The starting design was a 73-residue minibinder of three helices, with the first two lying against a patch made mostly of loops on a DUF2190 family protein from Alphaproteobacteria. All structures here were modeled, so every effect on binding is a prediction rather than a measurement.

Target: MKTKISSGEVIDFTAPAGGTVSGTGVLLGTDLFLIPVTSNVAGDTVSGHANGVFDHVAEGAGSGQAFAVGDPVYWDATNKRITKTTTSNTKVGVAVAAKLTAATTVRFRIKQPA

Starting design: MSFEELRADFRELIESLFRRGRLSREVVEAYYEFFEDVRRQIAEAGYSSERYREAMALLARQRRLVRERARAQ

Binder helix 1 ran along target G64, A66, F67, A68 and D71, and its D9 hydrogen-bonded to target T101. On helix 2, V27 and Y31 met target V69, while L6, F34 and V38 from the two helices gathered around target L100.

Each mutant was made from and compared with the template, meaning the best design so far. Mutated residues always belong to the binder, and the partners they touched belong to the target.

## Mutant 1

M1→I, E12→Q and Y31→A were made together. M1 had grazed L100, E12 had touched G64 and hydrogen-bonded to the A66 backbone, and Y31 had covered V69 and A98 while bonding to the V69 backbone. The mutant underperformed badly in silico and had no reliable pose. Losing both the ring and the hydroxyl of tyrosine was a plausible cause, though not an isolated one.

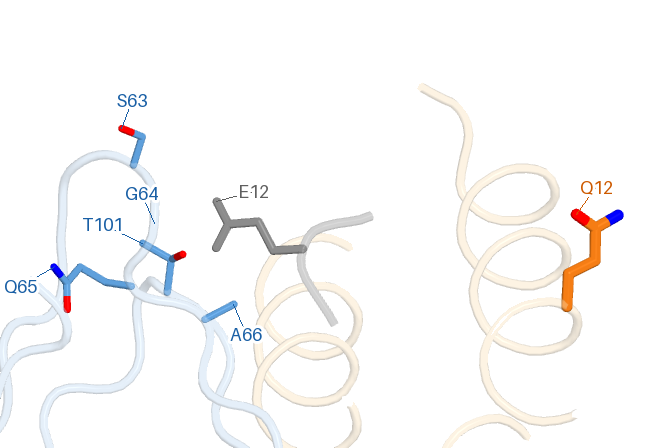
E12→Q on the template's pose near target G64 and A66, with the old side chain gray, the new one orange and target residues blue. Each close-up shows one of several predicted models, with close polar atoms joined by dashes; some don't hold up in repeat predictions, and the text doesn't count them.

## Mutant 2

D9→A, E12→P and R20→P replaced residues that had hydrogen-bonded to T101, A66 and G70, respectively. In silico, this set greatly underperformed the template, and no placement could be trusted. Alanine cannot make aspartate's side-chain bonds and proline tends to break helices, so both contacts and shape may have suffered.

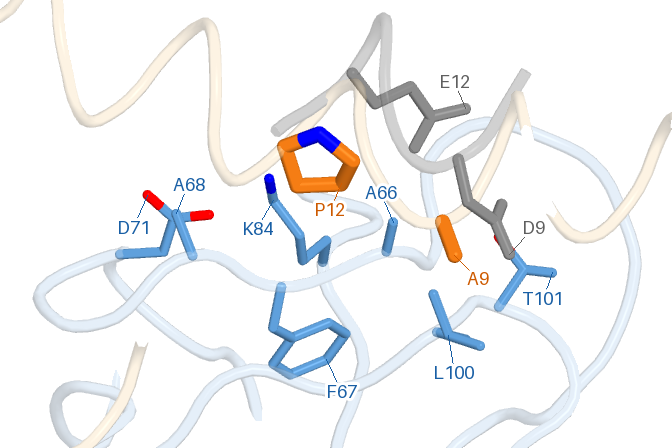
E12→P and D9→A on the template's pose, with target A66, L100 and T101.

## Mutant 3

This mutant combined S16→E, A30→V and R51→E. S16 had hydrogen-bonded to D71, A30 had brushed V69 and V96, and R51 had no lasting partner. It underperformed by a wide margin in silico, leaving its pose uncertain. A glutamate beside the acidic D71 may have been repelled.

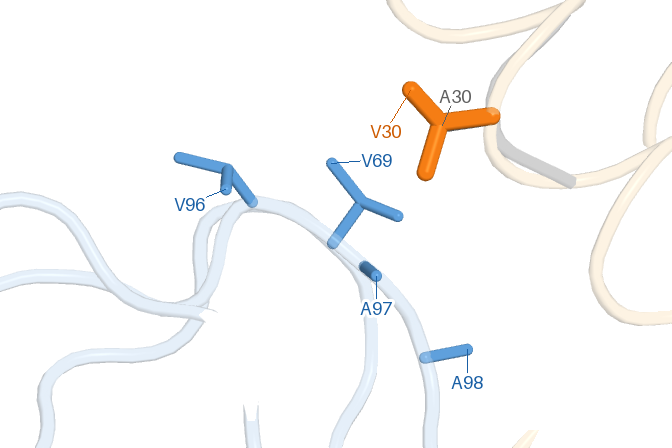
A30→V on the template's pose, beside target V69 and V96.

## Mutant 4

L13→E, Y31→R and F34→I changed the residues lying against A66 to A68, against V69 and A98, and against A98 to L100, respectively. Severe underperformance followed in silico, with no dependable pose. Placing two charges on largely nonpolar surface was probably costly, since charged groups resist giving up their water.

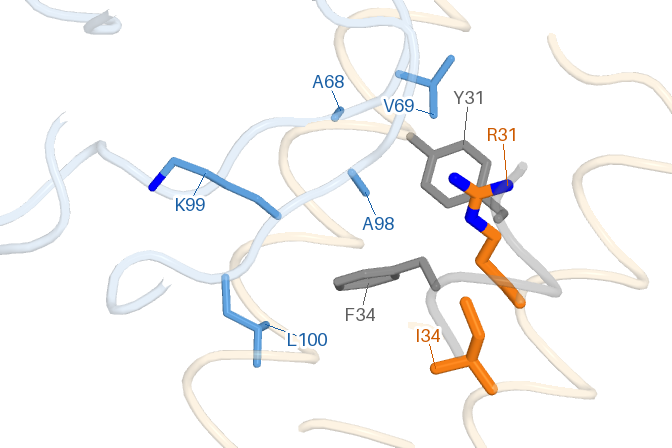
F34→I and Y31→R on the template's pose, with target V69, A98 and L100.

## Mutant 5

Of A8→G, L13→I and Y32→R, only the second altered a steady contact, that with A66, F67 and A68. The combination underperformed heavily in silico and could not be placed with confidence. The contacts did not reveal why. Glycine may have loosened helix 1, a cost that can arise without touching the target.

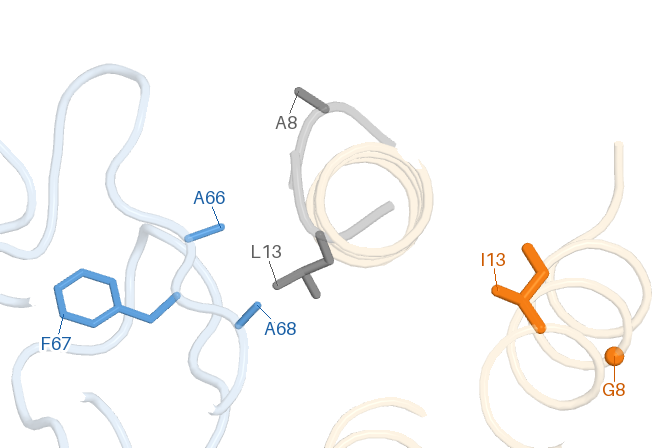
L13→I and A8→G on the template's pose, with target A66, F67 and A68.

## Mutant 6

S16→H, R20→I and V38→S replaced the partners of D71, G70 and L100, respectively. The result strongly underperformed in silico, and no clear pose emerged. Serine may have left L100 less covered, or histidine may have been too bulky beside D71.

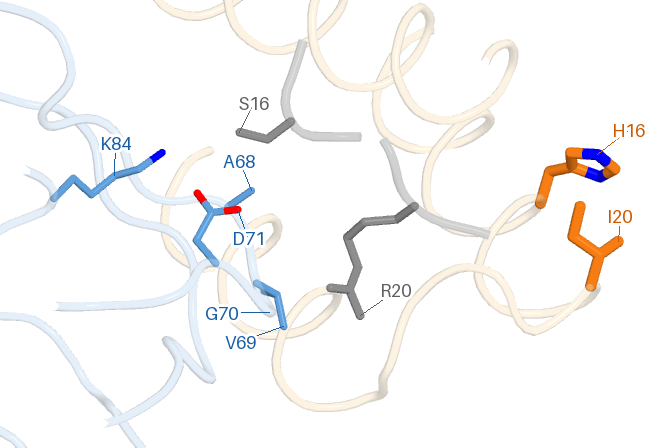
R20→I and S16→H on the template's pose, near target G70 and D71.

## Mutant 7

Next came L6→I, E12→N and F34→Y. L6 and F34 had both rested against L100, and E12 against G64 and A66. This mutant sharply underperformed in silico and lacked a credible pose. The fit around L100 may have been sensitive to altered branching or an added hydroxyl, although the asparagine could also have contributed.

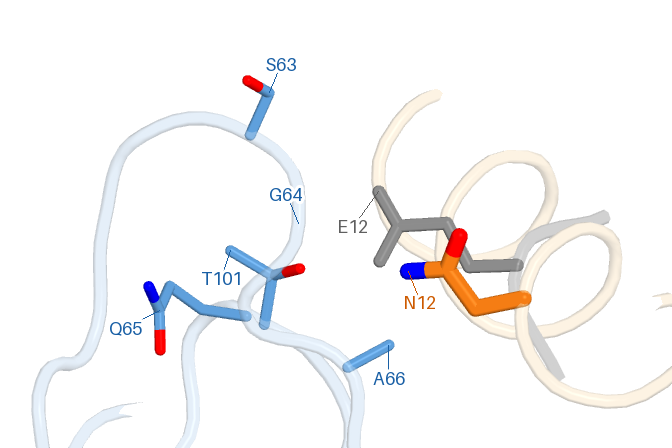
E12→N on the template's pose, near target G64, Q65 and A66.

## Mutant 8

S16→M, Y31→V and F34→Y changed the hydrogen-bond partners of D71 and V69 and the ring lying over A98 to L100. In silico it underperformed by a large margin, with its position unresolved. Valine lacks tyrosine's reach and hydroxyl, and a tyrosine one turn along the helix apparently did not compensate.

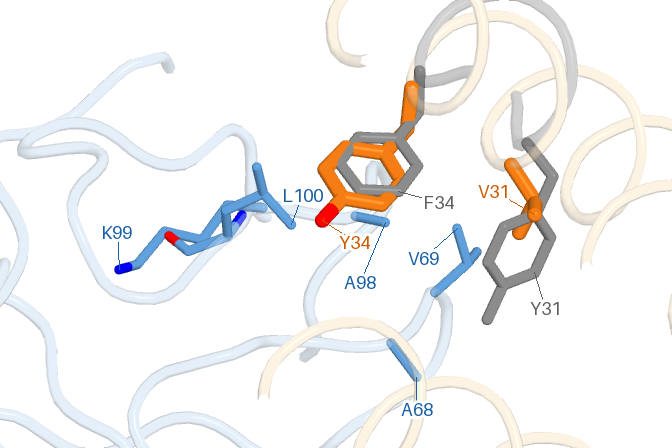
F34→Y and Y31→V on the template's pose, with target V69, A98 and L100.

## Mutant 9

The mutations were L13→E, A30→K and F34→I. L13 had covered A66 to A68, A30 had skimmed V69 and V96, and F34 had covered A98 to L100. The design greatly underperformed in silico and gave no reliable pose. It shared L13→E and F34→I with mutant 4, which cast suspicion on that pair without separating them.

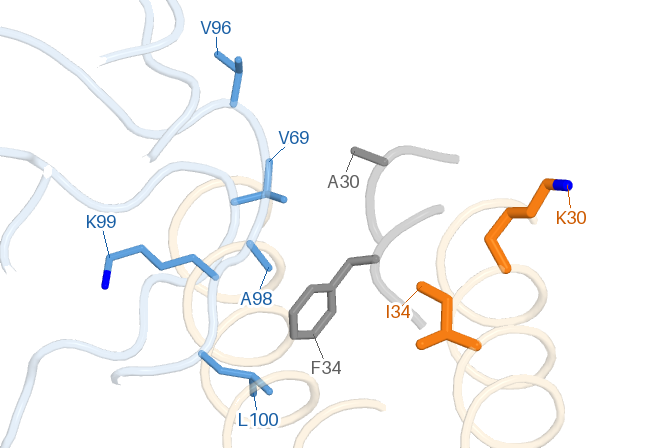
F34→I and A30→K on the template's pose, with target V96, A98 and L100.

## Mutant 10

E12→W and Y31→M replaced residues bonded to the A66 and V69 backbones, and A30→K lengthened a side chain near V69 and V96. The mutant underperformed in silico. It adopted a different pose, in which W12 had no steady partner, K30 and M31 touched V69, and K30 hydrogen-bonded to the V96 backbone. That bond seemingly did not make up for those lost.

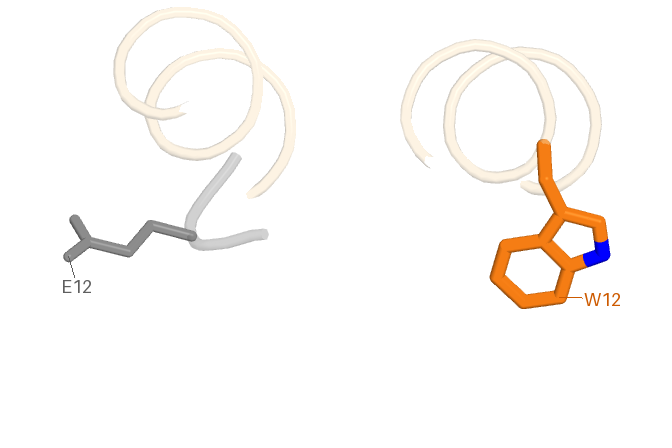
E12→W with the template laid onto the new pose and no target residue close enough to draw.

## Mutant 11

E44→A, R51→E and A72→S all fell at binder positions without steady target contact. In silico, the mutant matched the template. The new residues also stayed off the target, which probably explained the tie. Elsewhere, binder M1 gained contact with L100, and binder L13 lost contact with F67.

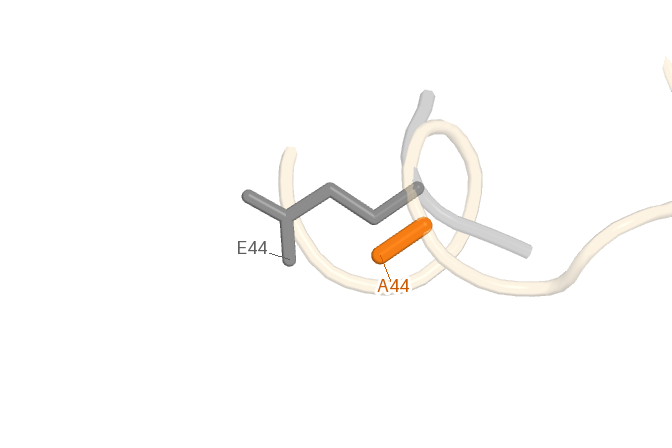
E44→A, with no target residue close enough to draw.

## Mutant 12

E12→I, R20→F and V38→L changed the residues touching G64 and A66, G70, and L100, respectively. The trio underperformed severely in silico. The pose shifted, putting I12 against A66 to A68 and F20 against V69, while L38 still met L100. Binder L6 lost L100, and binder D9 and L13 lost A66, though other contacts formed. The added nonpolar groups may have drawn helix 1 into a poorer alignment.

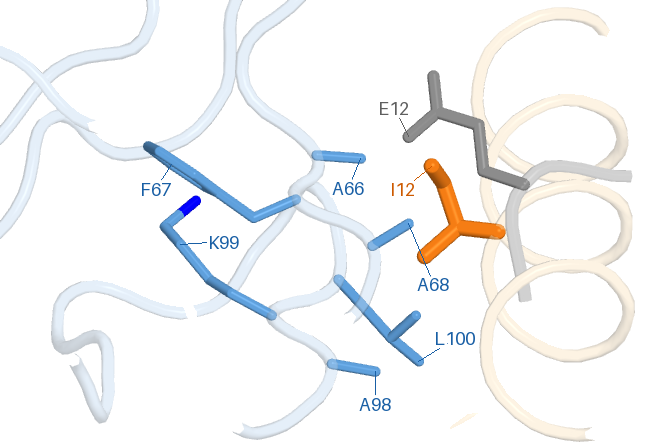
E12→I with the template laid onto the new pose, near target A66, F67 and A68.

## Mutant 13

L13→I, V27→A and A30→S were made on a template that was still the starting design. L13 had touched A66, F67 and A68, V27 had leaned on V69, and A30 had grazed V69 and V96. This mutant greatly outperformed in silico and became the template, carrying all three mutations forward.

I13 kept A66 and A68, A27 only brushed V69, and S30 hydrogen-bonded to the V96 backbone. The new bond or an easier fit at positions 13 and 27 could have helped, but no mutation was isolated. L13→I, also present in mutant 5, was evidently acceptable in this company.

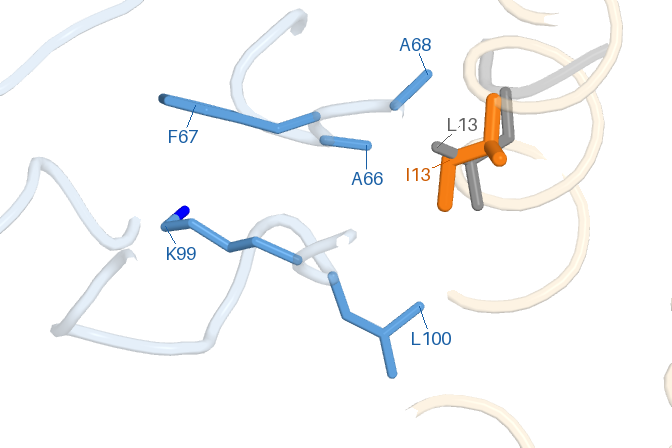
L13→I beside target A66, F67 and A68.

## Mutant 14

R20→T, A27→E and R40→D came next. In the new template, R20 had touched G70 and formed a salt bridge with D71, A27 had brushed V69, and R40 had no stable partner. The mutant underperformed drastically in silico, without a trustworthy pose. Each change made the binder more negative, perhaps unfavorably near D71, and glutamate probably suited the nonpolar V69 poorly.

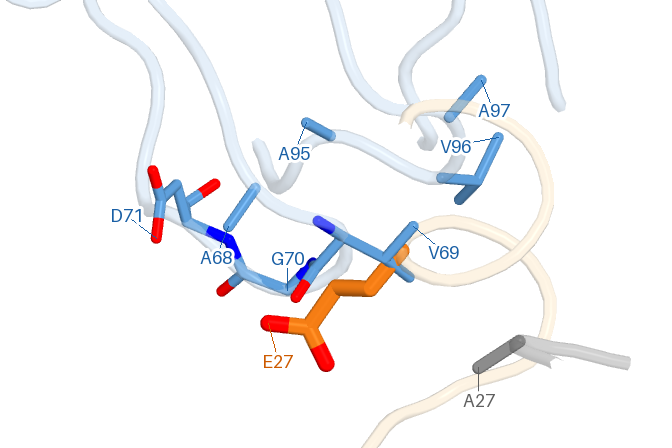
A27→E on the template's pose, near target V69, D71 and V96.

## Mutant 15

S30→A replaced the serine bonded to the V96 backbone, while Y47→F and L65→V changed binder residues outside the interface. Performance in silico was about level, so the template stayed. A30 made only glancing contact with V69, V96 and A97. The serine's bond thus appeared dispensable, and was unlikely to explain the gain in mutant 13 by itself.

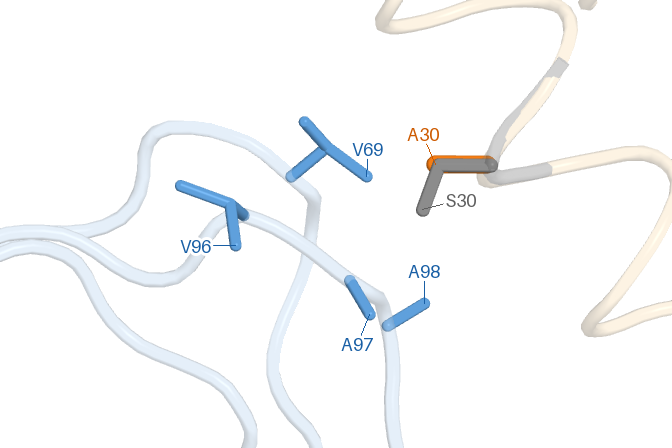
S30→A beside target V69, V96 and A97.

## Mutant 16

This mutant carried E5→I, E12→S and Q62→A. E12 had touched G64 and A66 and formed a salt bridge with K84, whereas binder E5 and Q62 had no steady partners. It outperformed the template in silico and replaced it, with all three mutations kept.

I5 now rested against T101, S12 hydrogen-bonded to K84, and binder A62 remained off the target. Isoleucine can cover threonine's methyl group and may have usefully extended the interface, though the credit could not be divided among the mutations.

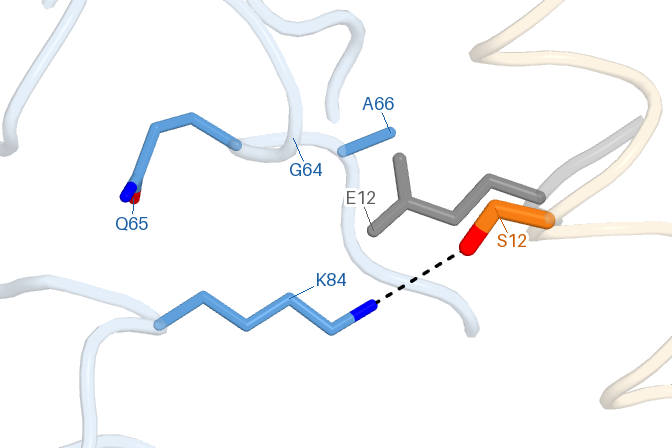
E12→S with target G64, A66 and K84.

## Mutant 17

S16→A removed the hydroxyl bonded to D71, and E50→S and A72→S altered binder positions with no lasting contact. The mutant roughly tied in silico and was not kept. A16 lightly touched A68 and D71, while binder S12 lost its bond to K84 and I13 its contact with A66. None of the lost interactions seemed essential.

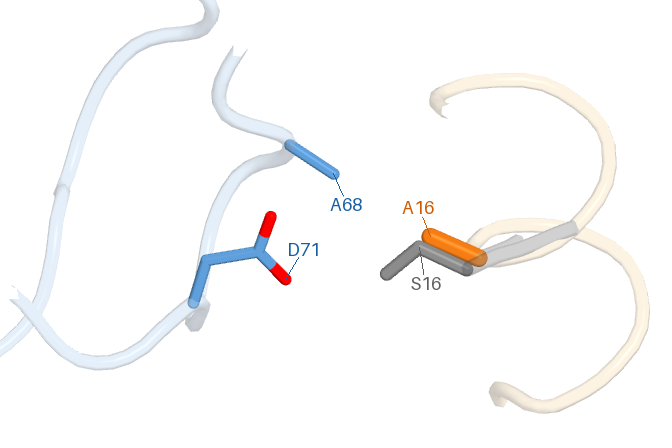
S16→A beside target A68 and D71.

## Mutant 18

A43→R, Y47→F and R51→E lay in and around the turn between helices 2 and 3, where none of the old residues had engaged the target. In silico, the design performed on a par with the template, which was retained. The replacements found no partners either, the likely reason that they mattered little.

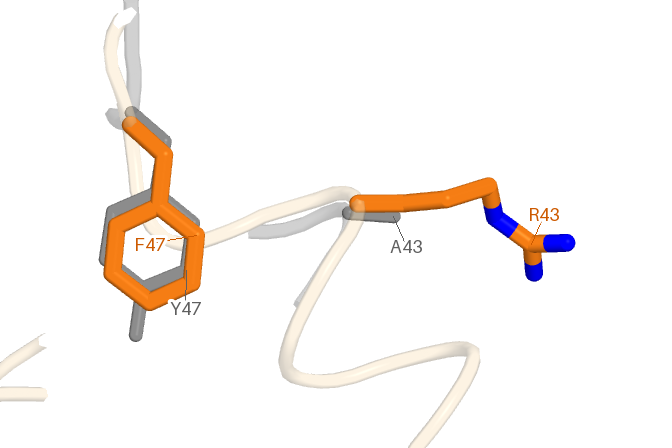
A43→R and Y47→F, with no target residue near enough to draw.

## Mutant 19

S16→A, R20→S and Y47→F were combined. S16 had bonded to D71, R20 had touched G70 and bonded to the V69 backbone, and Y47 had no steady contact. The mutant neither outperformed nor underperformed in silico, and the template stood. A16 grazed A68, S20 had no partner, and binder S12 and I13 again lost K84 and A66. This polar edge apparently contributed little net binding in the model.

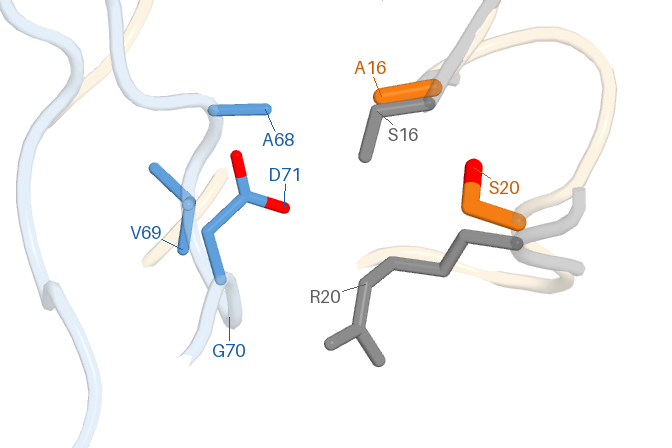
S16→A and R20→S with target A68, V69, G70 and D71.

## The final design and what the predictions favored

Mutant 16 was the best design overall and far outperformed the start in silico, with a confidently predicted interface. It carried L13→I, V27→A and A30→S from mutant 13, plus E5→I, E12→S and Q62→A.

Final design: MSFEILRADFRSIIESLFRRGRLSREAVESYYEFFEDVRRQIAEAGYSSERYREAMALLARARRLVRERARAQ

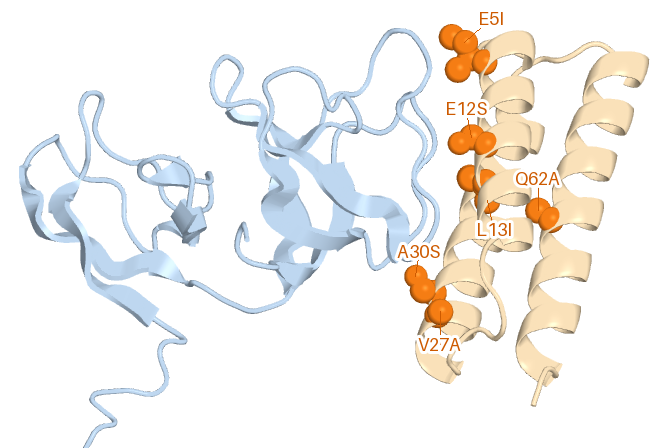
The final complex, with the target pale blue, the binder pale orange and side chains that differ from the start as orange spheres.

The predictions favored a nonpolar center supported by hydrogen bonds to the target's loops. Binder L6, F34 and V38 surrounded target L100, D9 bonded to target T101, and Y31 covered target V69 and A98 while bonding to the V69 backbone. Every mutant that altered one of these five binder residues underperformed, although always alongside other mutations.

Around that center, the favored combination had isoleucine at binder positions 5 and 13, against target T101 and A66, and small side chains at 12, 27 and 30. Serine and alanine served about equally at 16 and 30, and position 20 tolerated serine, so a modeled hydrogen bond did not always signal an important contact. Changes confined to noncontacting positions from 43 onward made little difference.

The predictions argued against combinations that put charge at binder positions 13, 27 or 31, large side chains at 16, bulky nonpolar groups at 12 and 20, or proline or glycine within helix 1.